Scientist: A cysteine lies amid the small, mostly nonpolar side chains of a helix on this target, an AraC family transcriptional regulator from Pseudomonadota. A 66-residue minibinder is modelled against it.

The target sequence: MPTHRRRFAFGPSSSIATVDDAPLIRPISPPAEEDQAVRGGRTDDGPNDRATIRHLPDLHDIETLSARYVRQTFKPHAHDEYLFGVIESGVHAVWCRGTMNRVPAGTVVTMHPGDVHYGGGGHACGWCQRMLYVSEAGMRAILSDMADREITGSLDFTDAFHARPDLACRFSALHAVLHGSLEALARDVALDDLMRAILTELVPGVVPEDRNAPDGRIRDAIEYLRSRVDENVTLDELCRVADLRRRQTIAAFRRHTGLPPHAWHVQQKIGRVKRLLRDGMSAAQAAAETGFADQSHMARHFLGIVGVTPGAYARG

The starting binder: MELTKKIVVELIKMALIVEYEPAHDEIDVSEESAEIIFEKLKERGYNELNYIVELKNVVWEIIKEL

Predicted complex (target, then binder):
Amino acid sequence: MPTHRRRFAFGPSSSIATVDDAPLIRPISPPAEEDQAVRGGRTDDGPNDRATIRHLPDLHDIETLSARYVRQTFKPHAHDEYLFGVIESGVHAVWCRGTMNRVPAGTVVTMHPGDVHYGGGGHACGWCQRMLYVSEAGMRAILSDMADREITGSLDFTDAFHARPDLACRFSALHAVLHGSLEALARDVALDDLMRAILTELVPGVVPEDRNAPDGRIRDAIEYLRSRVDENVTLDELCRVADLRRRQTIAAFRRHTGLPPHAWHVQQKIGRVKRLLRDGMSAAQAAAETGFADQSHMARHFLGIVGVTPGAYARG
Amino acid sequence: MELTKKIVVELIKMALIVEYEPAHDEIDVSEESAEIIFEKLKERGYNELNYIVELKNVVWEIIKEL
Repeated sequence: MPTHRRRFAFGPSSSIATVDDAPLIRPISPPAEEDQAVRGGRTDDGPNDRATIRHLPDLHDIETLSARYVRQTFKPHAHDEYLFGVIESGVHAVWCRGTMNRVPAGTVVTMHPGDVHYGGGGHACGWCQRMLYVSEAGMRAILSDMADREITGSLDFTDAFHARPDLACRFSALHAVLHGSLEALARDVALDDLMRAILTELVPGVVPEDRNAPDGRIRDAIEYLRSRVDENVTLDELCRVADLRRRQTIAAFRRHTGLPPHAWHVQQKIGRVKRLLRDGMSAAQAAAETGFADQSHMARHFLGIVGVTPGAYARG
Repeated sequence: MELTKKIVVELIKMALIVEYEPAHDEIDVSEESAEIIFEKLKERGYNELNYIVELKNVVWEIIKEL
């Protein structure tokens, strides 16, 4: 069950972020510390290109990129991976398959291994993007997991660019979790959500309905997770305990608890925080005891689940 | 691209996902909430999806005011 009443009325307003601030960053897979330094990396407060990359070896070896480009250009190149992405702001000018395309905010990008492309900014403010790189082997594993059978073919996207602003928002949200979350289960669930959304919306008939899915030893996996509130548990650990594949584990967990594994784990953590606060522990200590990255991260989840701040709860 | 109520539902979900990291399909946005937020966005002059992250931030501020 999602958080209900408390999602819409919590506190004072804050200013929206309307300024594009793009530190100078390299766009490609490896971080280029020398390139950062050459372009003035020691003073990166100005409007420069900015890119961050994350490699997730335990999650099909995928890579995620978040970037703000103003002056960046790309030579003609191709990747050995599938590319999935979103344009979050601005306009990217991209040559692909013989045509120069103007790719504005709200566009979802899909490219095959070997698709040659190049380009740069389509207007003076540049563009912001998020990209996900998935190897052919990783994609086959993801597809086989979702279909609950071996997939021997490859994906074929007729178009590289999709004007799907609803999917773009969803992509942006889930990619942000993959790219930035410190919690392994959050990333695992986010990848499942993201890939299912892309495949369901853009590749009809690939993702079957999840009916009659097995339960395995899901109650043991639930107990495994319940006993580890202070740990960064991975989906692979739950899969091994439940004797299920990744998609099956998420689905079975939802059927038995009403929540996917990460959301359920956070609920357990917050339950323990409540007890620790009642026993007089400080919010900072309670966050540490329950495996939250910091008090602020714990407090956000606490407010979202309990409906009051940890401080207010401790006083009441 | 034109801002629609369907997109506003996705912006609401995006704000919640970034803030609380729930799964996308566990978020249920009521028709009433979507309409209220859509109207408030229009009152503030937001009619297009030009800056996804900026719009999500505005949506989050509106959510906090409700």

How should I read the results?

Colleague: Every structure and outcome here is a computational estimate, with nothing measured. Each mutant is compared with the parent sequence, the best design up to that point.

Scientist: What about D25K with E26L?

Colleague: The binder's Asp25 forms salt bridges with target Arg196 and Arg254, though it lies near target Asp193, and its Glu26 rests on target Pro260. The pair is predicted to be strongly deleterious. No reliable bound arrangement emerges. Placing lysine beside arginines may be responsible, but the substitutions aren't separated.

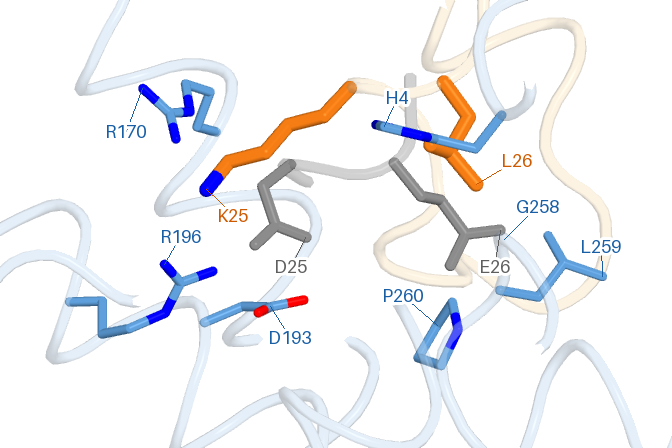
D25K and E26L near target Asp193, Arg196 and Pro260, with old side chains gray, new ones orange and target residues blue. These views use one predicted model apiece and draw its polar contacts as dashes; only those that persist from model to model count as bonds in the text.

Scientist: And Y20F with F38Y?

Colleague: Binder Tyr20 lies against target Arg300 and Gly304, with a backbone hydrogen bond to His301, while binder Phe38 has no consistent target contact. This is a large predicted loss. The placement becomes too uncertain to explain it.

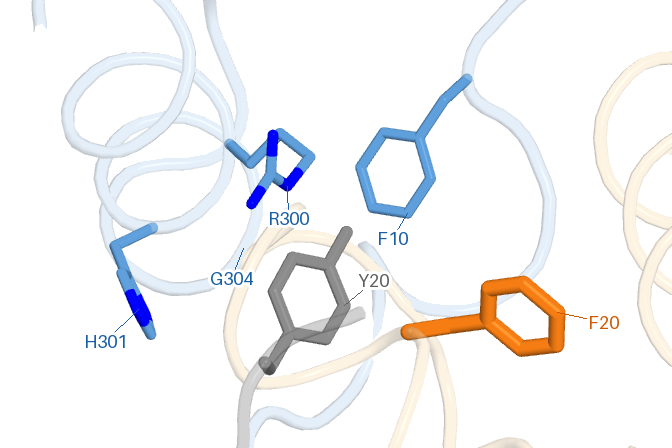
Y20F overlaid on the parent's pose, near target Arg300, His301 and Gly304.

Scientist: What does I7L do?

Colleague: Ile7, in the binder's first helix, touches target Pro165. The substitution is predicted to be neutral. The binder shifts, and leucine reaches target Asp166 as well as Pro165, so either isomer seems to fit. The parent sequence stands.

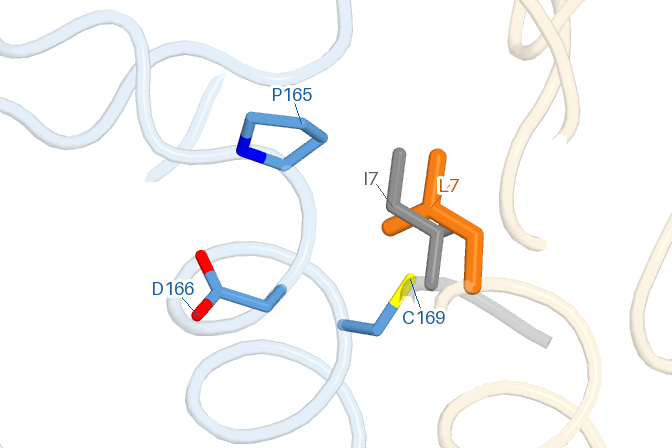
I7L beside target Pro165, Asp166 and Cys169.

Scientist: How about Y20F with Y51N?

Colleague: Binder Tyr20 again starts on target Arg300 and Gly304, and binder Tyr51, in a loop, touches target Ser89. The mutant is expected to be a stronger binder and becomes the parent sequence. Asn51 keeps the Ser89 contact, and Phe20 moves to target Phe8. Binder Glu21 gains target Val177 and Ala186, and binder Ile52 gains target Cys169, although binder Asp25 loses its bridge to target Arg196. The repositioning may help, but neither substitution can take sole credit.

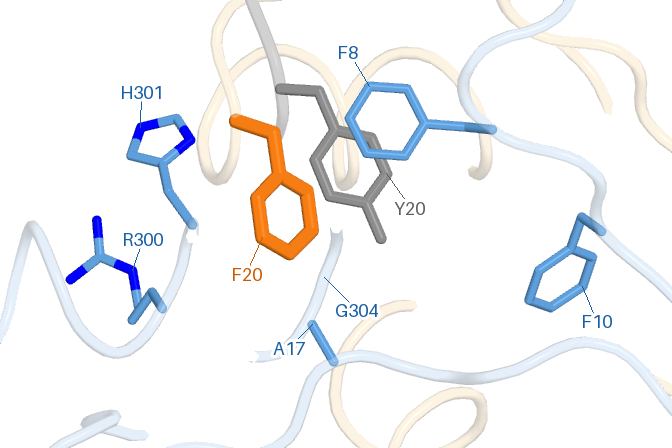
Y20F among target Phe8, Arg300, His301 and Gly304.

Scientist: What happens with E10F?

Colleague: Glu10, on the binder's first helix, rests against target Asp166. Replacing it is predicted to diminish binding. The ring spreads across target Pro165, Asp166 and Cys169, but binder Met1 loses target Gly106 and Ala163, and binder Lys6 stops packing on Asp166. The extra nonpolar surface apparently cannot replace what glutamate provides.

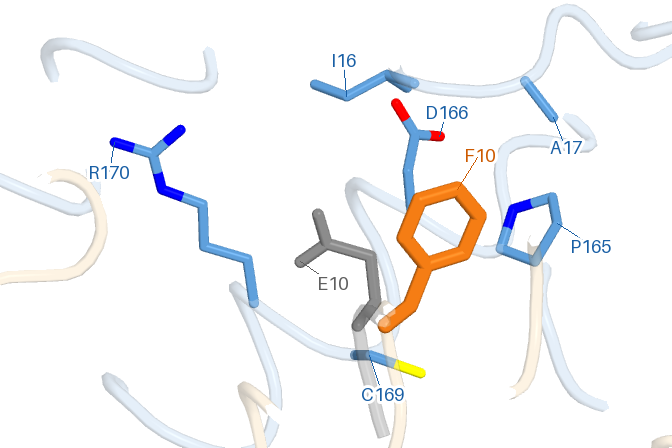
E10F near target Pro165, Asp166, Cys169 and Arg170.

Scientist: And V59A?

Colleague: Val59, in the binder's third helix, has no lasting contact with the target. Predicted binding is essentially unchanged. Alanine makes none either, which probably explains the indifference, and it isn't kept.

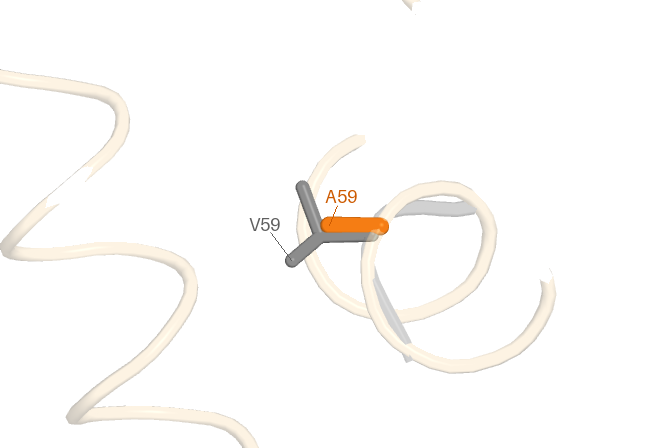
V59A, with no target residue close enough to show.

Scientist: What about E10Q with F20Y?

Colleague: Binder Glu10 touches target Asp166, and binder Phe20 touches target Phe8. Together the substitutions give a large predicted loss. Gln10 contacts target Asp166 and Cys169, while Tyr20 keeps Phe8 and regains target Arg300, His301 and Gly304. However, binder Ile17 leaves target Leu174, and binder Glu21 leaves target Ala186. That slippage may matter, though this pair alone cannot assign the cause.

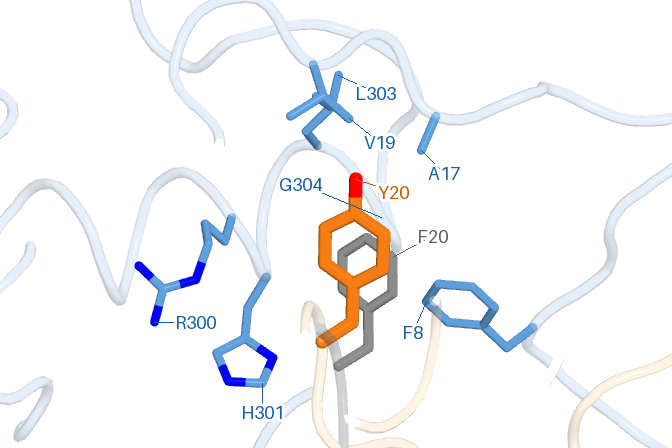
F20Y near target Phe8, Arg300, His301 and Gly304.

Scientist: And F20Y with I63Y?

Colleague: Binder Phe20 starts on target Phe8, and binder Ile63 on target Phe10. The combination is predicted to be neutral, so the parent sequence stays. Tyr20 lies against target Arg300, His301 and Gly304, while Tyr63 has no stable contact. Tyrosine can evidently be tolerated at position 20, which points to E10Q in the previous mutant, without isolating it.

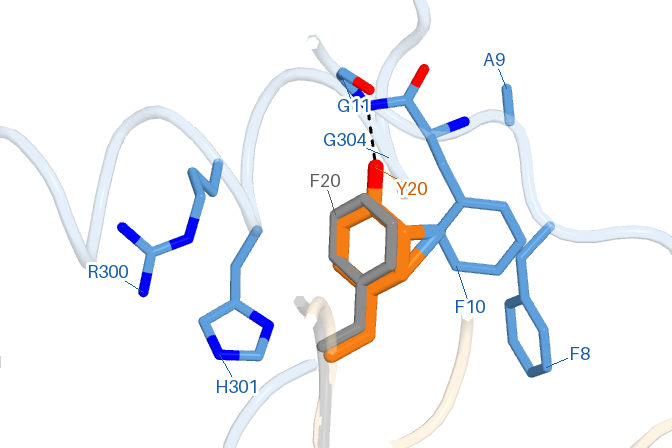
F20Y beside target Phe8, Phe10, Arg300 and Gly304.

Scientist: What does I17K do?

Colleague: Binder Ile17 sits on target Ala173 and Leu174, a nonpolar stretch of helix. Lysine is predicted to diminish binding sharply. It makes no persistent contact, and binder Glu21 loses target Val177, Ala186 and its hydrogen bond to Ser181. A flexible, charged side chain probably suits this patch poorly.

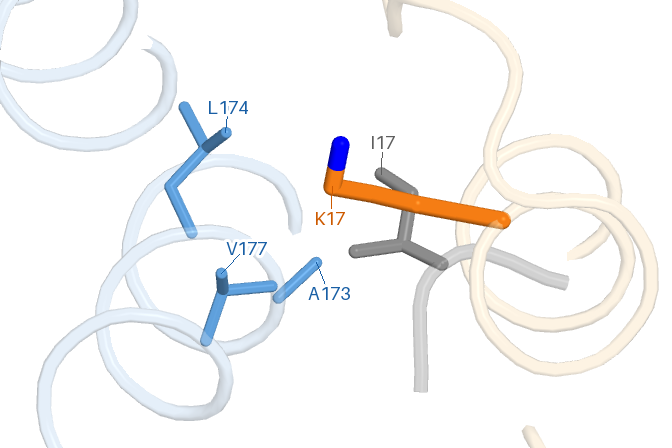
I17K facing target Ala173, Leu174 and Val177.

Scientist: Then I17L with N50Q?

Colleague: Binder Ile17 has those same partners, while binder Asn50 only grazes target Glu88, Ser89, Gly90 and Ala105. This mutant is expected to be a much weaker binder. Gln50 remains peripheral, but Leu17 holds only Ala173, and binder Glu21 again loses target Val177 and Ala186. Isoleucine's shape may matter as well as its hydrophobicity, though N50Q could contribute.

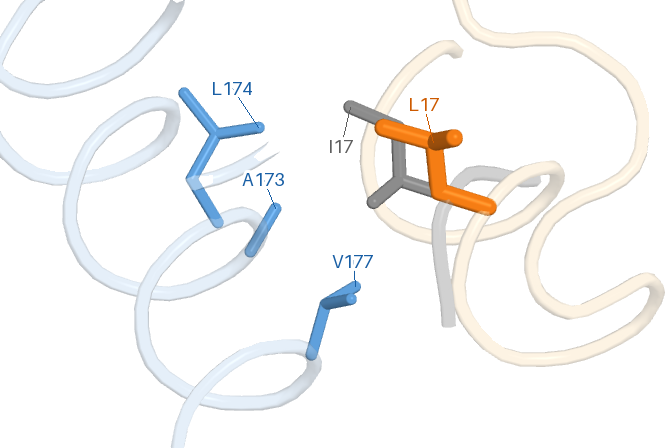
I17L facing target Ala173, Leu174 and Val177.

Scientist: How does F20W fare?

Colleague: The binder's Phe20 contacts target Phe8 in the parent sequence. Tryptophan is predicted to be deleterious. It lies on target Arg300 and Gly304 instead, hydrogen bonding to the Arg300 backbone. The larger ring may fit less comfortably, but the contacts don't clearly explain the loss.

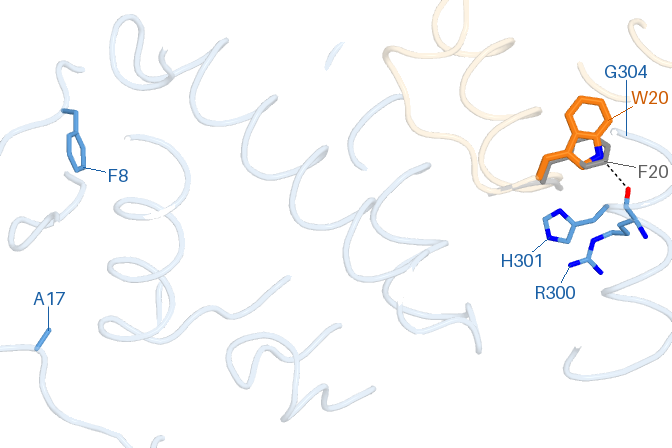
F20W near target Phe8, Arg300 and Gly304.

Scientist: And E19Q?

Colleague: Binder Glu19 forms a salt bridge with target Arg300. Removing the charge has little predicted effect. Glutamine still lies against the arginine, suggesting that the bridge adds little. Glutamate is retained.

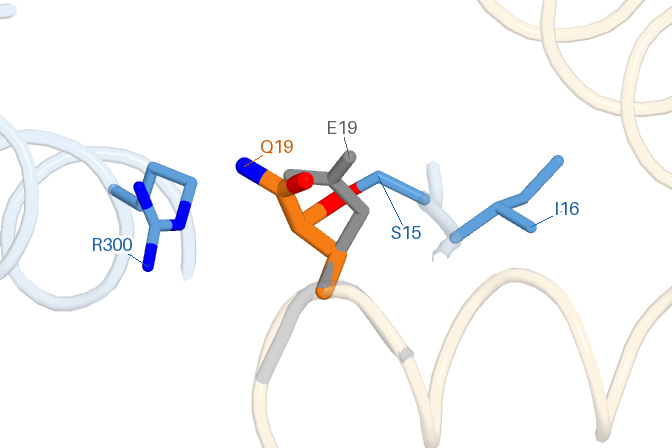
E19Q beside target Arg300.

Scientist: What about P22V?

Colleague: Pro22, in the loop after the binder's first helix, touches target Phe8. The substitution is predicted to boost binding, and this mutant becomes the parent sequence. Valine keeps the Phe8 contact, and binder Val18 now reaches target Ala173. Releasing proline's backbone constraint may let the end of the helix settle against the target.

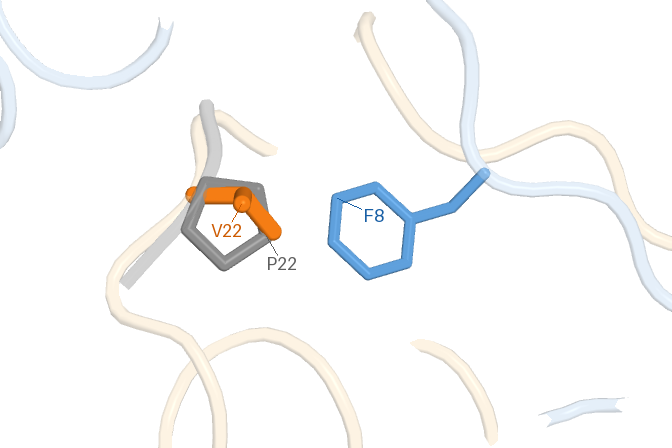
P22V beside target Phe8.

Scientist: And E10V?

Colleague: Binder Glu10 now touches target Asp166 and Cys169. Valine is predicted to be strongly deleterious. It keeps both partners, so the contacts offer little explanation. Phenylalanine, glutamine and valine all remove the negative charge, which might complement nearby target Arg170, but that is only an inference.

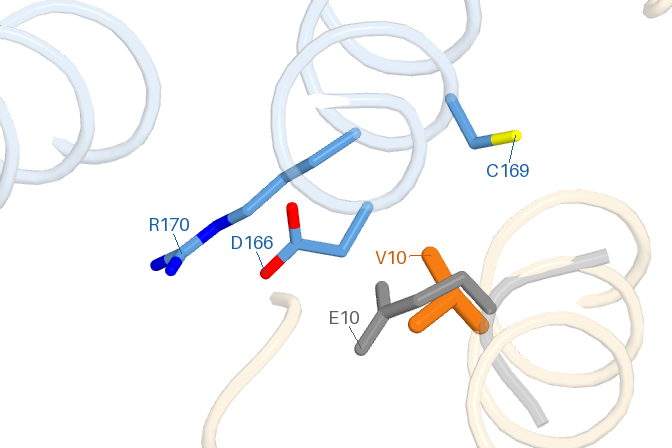
E10V near target Asp166, Cys169 and Arg170.

Scientist: What does E32D do?

Colleague: Glu32, in the binder's second helix, makes no regular target contact. Shortening it is predicted to be neutral. The binder shifts, but aspartate also finds no partner, and the substitution isn't carried forward.

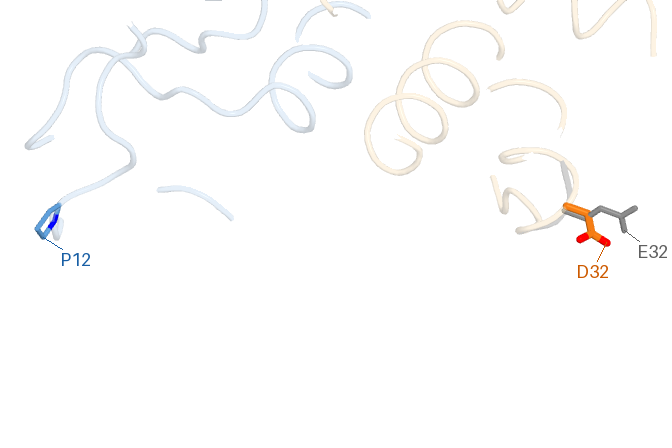
E32D near target Pro12.

Scientist: Which design comes out best?

Colleague: The one carrying Y20F, P22V and Y51N. It is a large predicted gain over the start, with a confidently modelled interface in which binder Phe20 lies on target Arg300 and Gly304.

Its sequence is: MELTKKIVVELIKMALIVEFEVAHDEIDVSEESAEIIFEKLKERGYNELNNIVELKNVVWEIIKEL

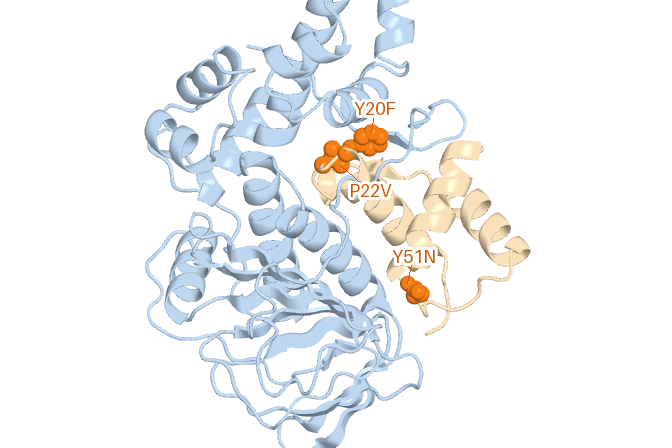
The final complex, with the target pale blue, the binder pale orange and the changed side chains as orange spheres.

Scientist: So what does this target want from a binder?

Colleague: The predictions favor a helix laying nonpolar side chains along target Pro165 to Leu174, from binder positions 7, 11, 14, 17 and 18. Isoleucine is preferred at 17, isoleucine or leucine serves at 7, and glutamate is favored at 10. They also favor valine over proline at 22 against target Phe8, and Phe20 together with Asn51, with tyrosine sometimes tolerated at 20.

The modelled interface also has binder Glu21 hydrogen bonding to target Ser181, binder Asp25 pairing with target Arg254, and binder Ile52 making a backbone hydrogen bond to target Glu88, though none is tested alone. Binder positions 19, 32 and 59 tolerate the modest changes tried. The predictions argue against lysine at 17, tryptophan at 20, uncharged replacements at 10, and swapping the acidic pair at 25 and 26 for lysine and leucine.